# Refining a helical minibinder against a Hymenobacter monooxygenase

The starting design is a 93-residue minibinder that lays its second and third helices across a mostly helical surface of its target, an antibiotic biosynthesis monooxygenase from Hymenobacter. All structures and binding effects described here are computed, and none has been measured.

Target sequence: MKEDPRICLTVHYWAQSGRSAEVIAFLRMVALGNAQEPGMLDFQVYQAECDPHRILVYEVFVDQAGLDAHRASDHYDTYVRGGVFPLLRERTVEAYRPAFYQP

Starting binder: DEFFRRFESKEEIREMLSALKIVFRLLMKRLYRAEASDDGNDPRYPVIRRRLRSLAESLRYLRRHYGHIYIPDSELEEFEAEIDEVLRQYFRR

Structure prediction before any mutation:
Amino acid sequence: MKEDPRICLTVHYWAQSGRSAEVIAFLRMVALGNAQEPGMLDFQVYQAECDPHRILVYEVFVDQAGLDAHRASDHYDTYVRGGVFPLLRERTVEAYRPAFYQP
Amino acid sequence: DEFFRRFESKEEIREMLSALKIVFRLLMKRLYRAEASDDGNDPRYPVIRRRLRSLAESLRYLRRHYGHIYIPDSELEEFEAEIDEVLRQYFRR
Repeated sequence: MKEDPRICLTVHYWAQSGRSAEVIAFLRMVALGNAQEPGMLDFQVYQAECDPHRILVYEVFVDQAGLDAHRASDHYDTYVRGGVFPLLRERTVEAYRPAFYQP
Repeated sequence: DEFFRRFESKEEIREMLSALKIVFRLLMKRLYRAEASDDGNDPRYPVIRRRLRSLAESLRYLRRHYGHIYIPDSELEEFEAEIDEVLRQYFRR
């Protein structure tokens, strides 16, 4: 049986005080750029109810090549590396394999 | 699906413009530091040029799709002209 090649990421951003709206705005710019990526299957951004400085990004890529292309893209370099990262206290990334999908 | 391309709120568009301006200010700061090194081959130059071009493309996208709705065209045109002038001055654009 073939394994599902999809890669799921959770990305946790802790924005510096007062900078969460700007972090989210940069992530909107990333989302606009994602339209050029056939390997990007899902990109969702959430803000924590208990702390507006905590931001969760959920991403699904068709495979490793899709993830690699995302990280090599101009919009990632400009808006994630050049925009989001300077505004953060902390960031973490965790990767997951699909366990199952509800059809 | 239609949700991926649904039109954005006025506040979201304005925050995207604010974010573009922040990136521009950070890039100019780095550009001045690279210029101060007095090294025409400073490795920061290719990164700065690439990001300035990407910023200009994002701004053109915003103007095309949202400018007439949420942001005065003159504000977007002035910002785009500023980015293009930096590209011309430092990178022969």

On binder helix 2, Met16, Ala19, Leu20 and Val23 cover a hydrophobic patch that includes target Phe26, Met29, Leu32 and Tyr79, while binder Glu12 pairs with target Arg28. On helix 3, Arg50 and Arg51 form salt bridges with target Asp77, and binder Ser54 and Ser58 hydrogen-bond to target Thr78 and Tyr79, respectively.

Each round makes substitutions in the current lead, the best binder design so far. They carry forward only when the variant takes over as lead.

## Around target Tyr79

Round 1 changes valine 23 to arginine and leucine 55 to phenylalanine, and the variant ranks far lower. Binder Val23 rests against target Phe26 and Tyr79, and binder Leu55 grazes the latter. The variant cannot be placed reliably, but burying a charge among aromatic rings is a plausible cost.

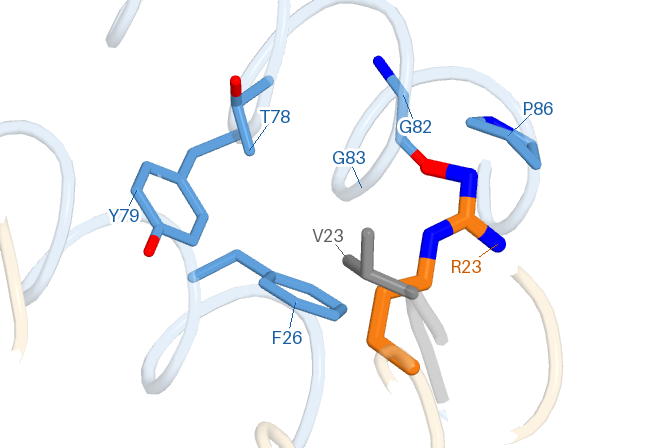
Valine 23 to arginine, with the old side chain in gray, the new in orange, and target residues including Phe26 and Tyr79 in blue. Only one of the repeated predictions is pictured each time, with dashes for its possible hydrogen bonds; the text follows the consensus of the predictions, so the two can differ.

In round 2, phenylalanine 4 to glycine and serine 58 to threonine give a predicted loss. Binder Phe4 has no consistent target contact, whereas Ser58 hydrogen-bonds to target Tyr79. The new binding geometry is uncertain. Glycine may loosen helix 1, or threonine's extra methyl may crowd the hydrogen bond.

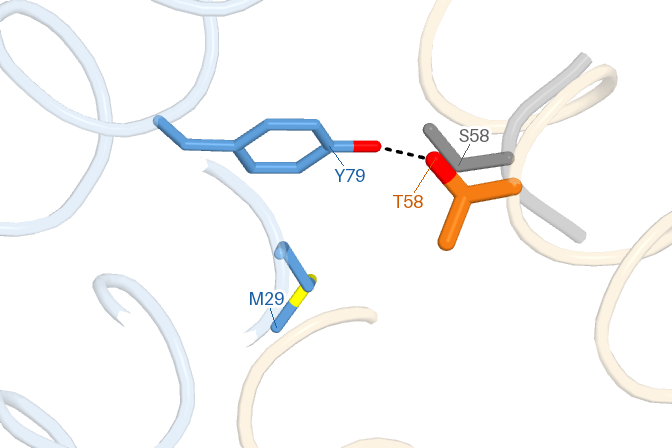
Serine 58 to threonine, beside target Met29 and Tyr79.

Round 3 combines arginine 50 to threonine, leucine 55 to phenylalanine and serine 58 to lysine, and it underperforms badly in silico. No dependable complex emerges. Threonine cannot keep the salt bridge to target Asp77, and the two larger side chains may not fit beside target Tyr79.

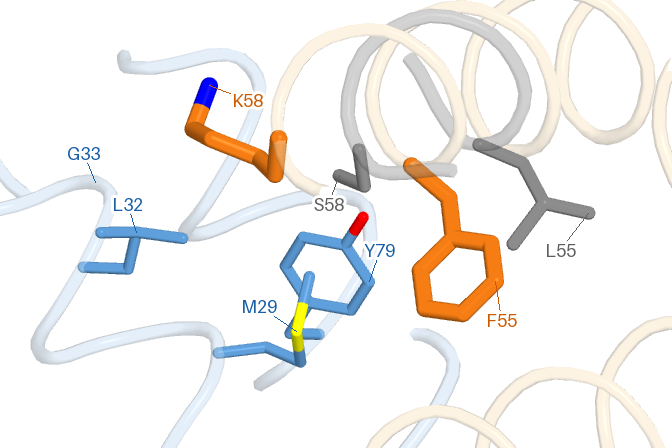
Serine 58 to lysine and leucine 55 to phenylalanine, with target Met29, Leu32 and Tyr79.

Round 4 changes glutamate 8 to aspartate, leucine 26 to serine and leucine 55 to valine, leaving the ranking about level. Neither acid at binder position 8 engages the target, Ser26 gives up a faint contact with target Gly82, and binder Val55 only brushes target Thr78 and Tyr79. These marginal positions seem to tolerate smaller side chains.

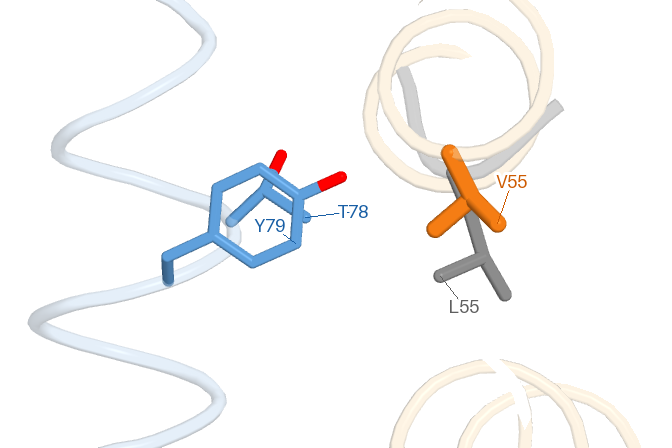
Leucine 55 to valine, near target Thr78 and Tyr79.

## Along binder helix 2

With glutamate 12 to aspartate and isoleucine 22 to arginine, round 5 ranks much like the current lead. Binder Asp12 keeps the salt bridge to target Arg28. Binder Arg22 trades contact with target Phe26 for a salt bridge to target Glu22, but approaches the positive target Arg19. The gains and costs may cancel.

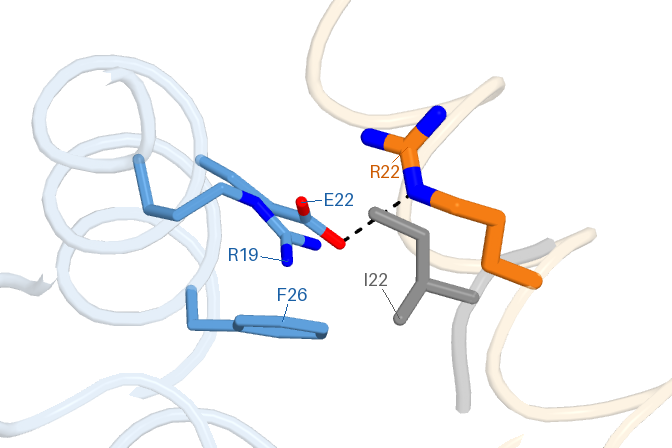
Isoleucine 22 to arginine, with target Arg19, Glu22 and Phe26.

Round 6, glutamate 15 to alanine with methionine 16 to arginine, is expected to give a much weaker binder. Binder Glu15 only skims target Ala25, but binder Met16 nestles among target Arg28, Met29 and Leu32. Although the variant's placement is unresolved, arginine probably suits neither the hydrophobic surface nor the neighboring positive charge.

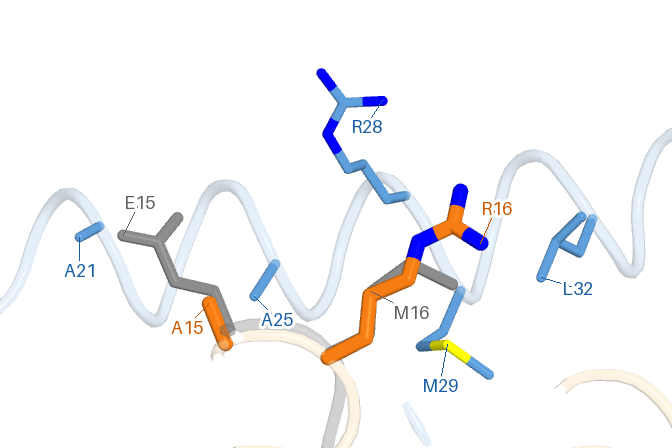
Methionine 16 to arginine and glutamate 15 to alanine, facing target Ala25, Arg28, Met29 and Leu32.

## The hydrophobic patch and its flanks

Round 7 changes arginine 50 to tryptophan and leucine 55 to tyrosine, for a large predicted loss. The variant has no trustworthy docked position. Tryptophan removes a charge that pairs with target Asp77, and tyrosine may crowd target Tyr79, so either could be responsible.

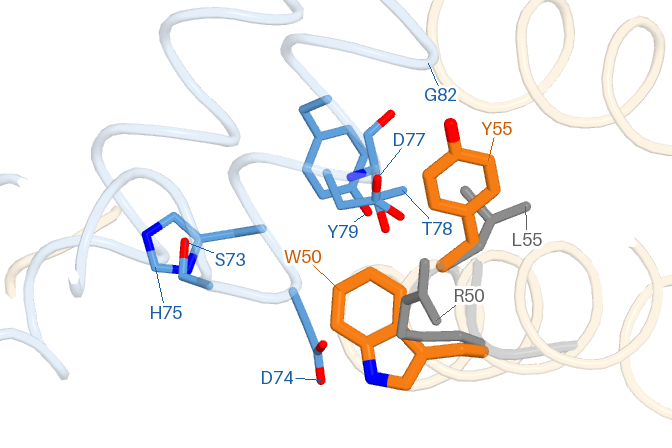
Arginine 50 to tryptophan and leucine 55 to tyrosine, overlaid on the earlier design's pose near target Asp77, Thr78 and Tyr79.

In round 8, glutamate 8 to phenylalanine and valine 47 to arginine rank higher, and the variant becomes the current lead. Neither old side chain holds a steady contact. Now Phe8, in a binder loop, lies against target Arg28 and Leu32, plausibly extending the hydrophobic interface, while binder Arg47 just reaches target Asp77. Binder Arg50 also exchanges its salt bridge for a hydrogen bond to the backbone of target Ser73.

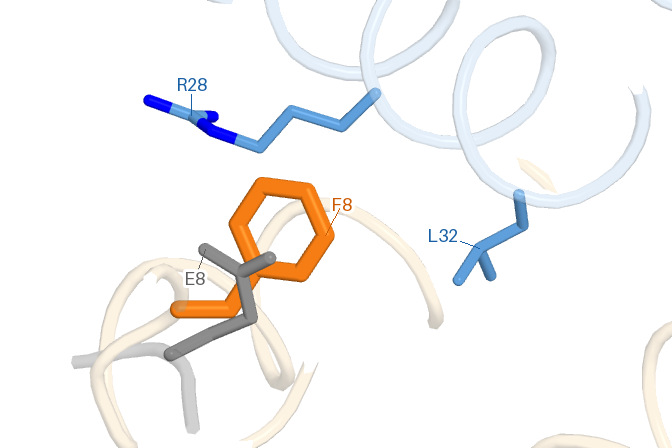
Glutamate 8 to phenylalanine, beside target Arg28 and Leu32.

Round 9 brings arginine 6 to phenylalanine and valine 23 to leucine, a large predicted gain, and both carry forward. In the preceding lead, binder Val23 contacts only target Phe26, while the longer leucine also reaches target Tyr79. Better filling of this nonpolar site is a likely explanation. Binder position 6 makes no lasting contact before or after, though it could contribute indirectly.

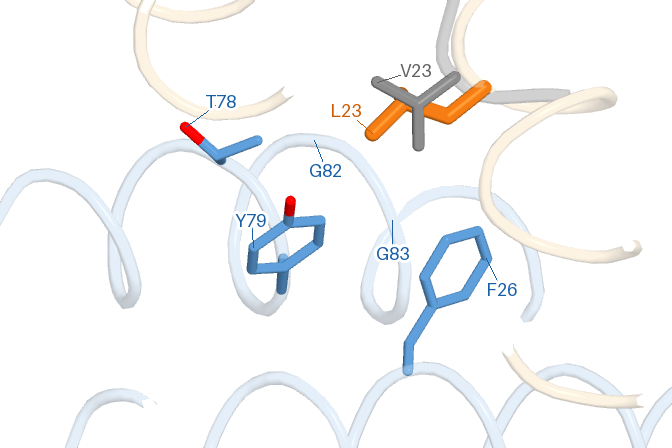
Valine 23 to leucine, with target Phe26 and Tyr79.

Round 10 changes phenylalanine 8 to serine and leucine 55 to tryptophan, and ranks far worse. Binder Ser8 lets go of target Arg28 and Leu32, while binder Trp55, for all its size, hardly meets target Tyr79. Binder Glu15, Met16 and Leu62 lose contacts too. Both the missing ring at 8 and the added bulk at 55 may unsettle the interface.

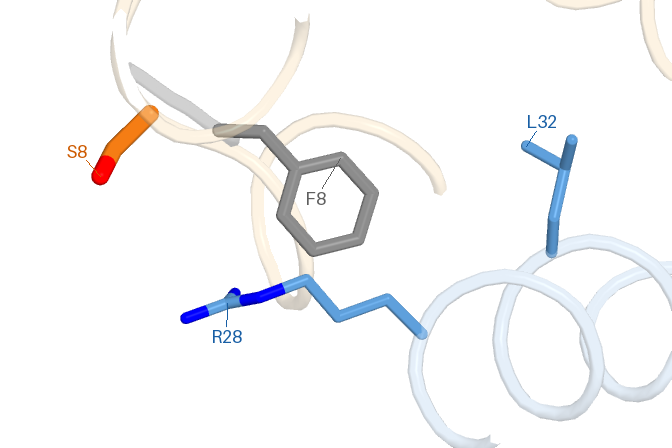
Phenylalanine 8 to serine, near target Arg28 and Leu32.

## The acidic patch at target Asp74 and Asp77

Arginine 50 to lysine and arginine 51 to phenylalanine, in round 11, rank far lower. In the current lead, binder Arg50 pairs with target Asp74 and hydrogen-bonds to the target backbone at Ala72 and Ser73. Binder Arg51 holds both the side chain and backbone of target Asp77. Lysine still makes salt bridges and phenylalanine finds surface to cover, but the backbone bonds disappear, suggesting that arginine's branched hydrogen-bonding tip matters beyond its charge.

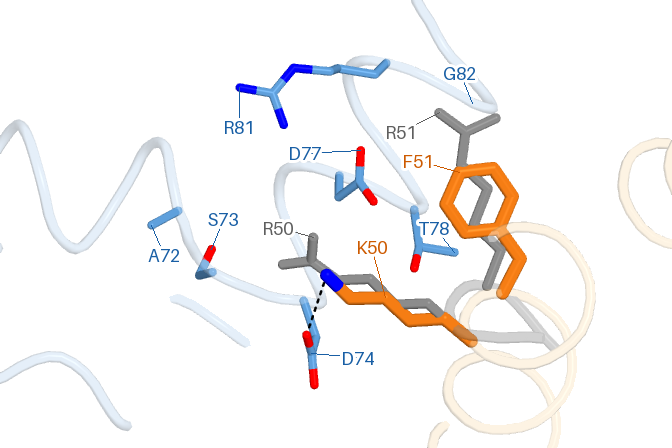
Arginine 50 to lysine and arginine 51 to phenylalanine, with target Ala72, Ser73, Asp74 and Asp77.

Round 12 pairs aspartate 38 to proline with arginine 51 to tyrosine and underperforms in silico. Binder Tyr51 hydrogen-bonds to the side chain and backbone of target Asp77, but cannot form a salt bridge. The lost charge may explain the result, although proline could also disturb its binder loop without touching the target.

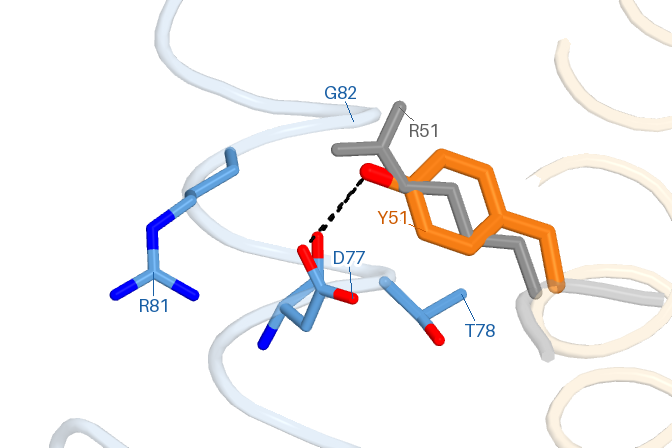
Arginine 51 to tyrosine, beside target Asp77, Thr78 and Gly82.

Round 13 changes isoleucine 22 to valine and arginine 51 to aspartate, and the variant is expected to be a weaker binder. Either residue at binder position 22 only grazes target Glu22. Binder Asp51 hydrogen-bonds to target Thr78 but puts a negative charge beside target Asp77, probably turning attraction into repulsion.

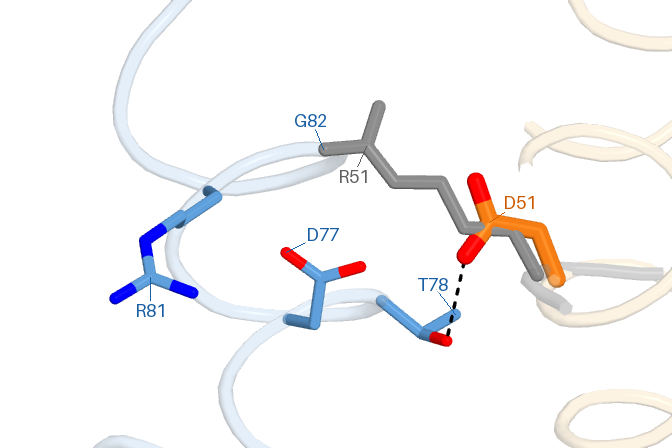
Arginine 51 to aspartate, near target Asp77 and Thr78.

## Around the rim of the interface

In round 14, leucine 26 to arginine and serine 54 to threonine outperform the current lead in silico, and both are kept. Where leucine merely brushes target Gly82, binder Arg26 hydrogen-bonds to that residue's backbone and forms a salt bridge with target Glu22. Binder Thr54 spreads its contact from target Thr78 to target Asp74 and Tyr79 as well. The polar links, the snugger fit or both could account for the gain.

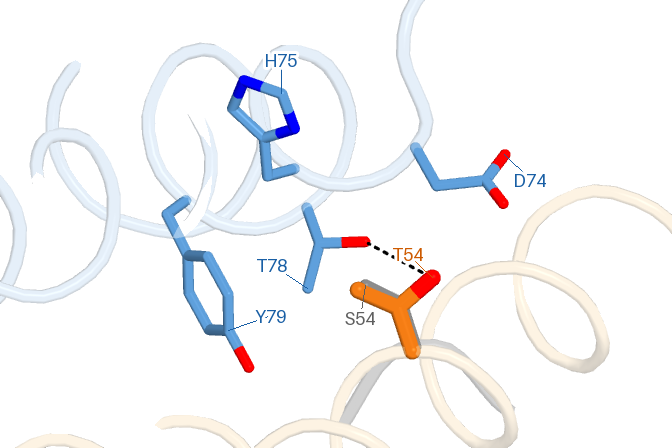
Serine 54 to threonine, with target Asp74, Thr78 and Tyr79.

Round 15 changes glutamate 35 to leucine, tyrosine 61 to phenylalanine and leucine 62 to phenylalanine. The variant ranks better and becomes the current lead. Binder position 61 still meets target Leu32, position 62 still meets target Met29, and position 35 remains without a stable partner. These unchanged contacts do not explain the improvement.

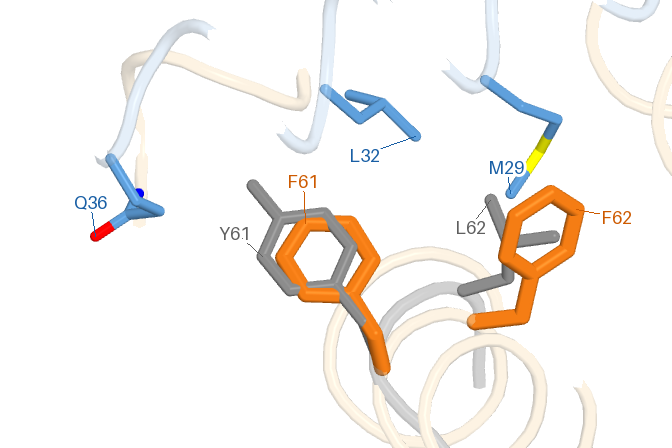
Leucine 62 to phenylalanine and tyrosine 61 to phenylalanine, beside target Met29 and Leu32.

Round 16, glutamate 12 to isoleucine with arginine 50 to proline, gives a predicted loss. Binder Ile12 still touches target Arg28 but forfeits the salt bridge. Binder Pro50 loses the bonds to target Ala72, Ser73 and Asp74, and may distort helix 3. A new salt bridge from binder Arg47 to target Asp77 apparently cannot compensate.

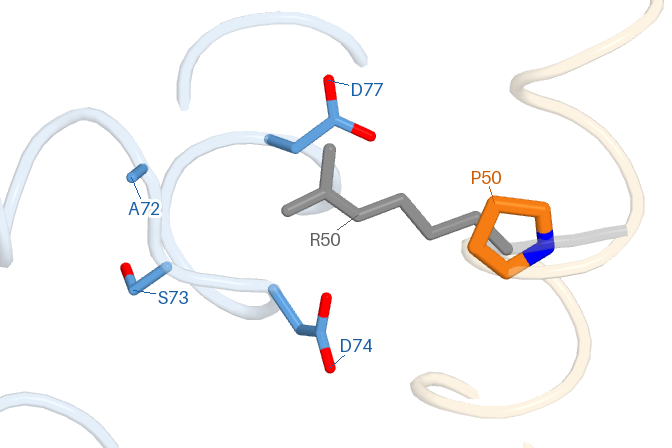
Arginine 50 to proline, with target Ala72, Ser73, Asp74 and Asp77.

## The whole interface

The best design is the lead from round 15, which also carries the substitutions of rounds 8, 9 and 14. It ranks far higher than the start, and its interface is predicted with confidence.

Final binder: DEFFRFFFSKEEIREMLSALKILFRRLMKRLYRALASDDGNDPRYPRIRRRLRTLAESLRFFRRHYGHIYIPDSELEEFEAEIDEVLRQYFRR

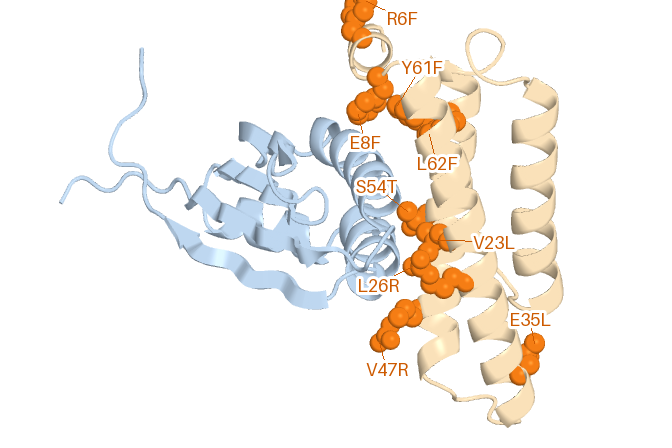
The final complex, with the target in pale blue, the binder in pale orange, and side chains that differ from the start as orange spheres.

The predictions favor a nonpolar center, with binder Met16, Ala19, Leu20 and Leu23 covering target Phe26, Met29, Leu32 and Tyr79. Phenylalanines at binder positions 3, 4, 8, 61 and 62 extend that cover along target Met29, Leu32 and Ala35. Small hydroxyl side chains, binder Thr54 and Ser58, suit target Thr78 and Tyr79.

Around this center, they favor complementary charges: an acid at binder position 12 for target Arg28, and arginines at binder positions 26, 50 and 51, which pair with target Glu22, Asp74 and Asp77 while also bonding to the target backbone.

Because substitutions always come in groups, each individual preference is an inference. With that caution, the predictions argue against arginine at binder position 16 or 23, aromatic bulk at 55, larger side chains at 58, and replacing the arginines at 50 and 51.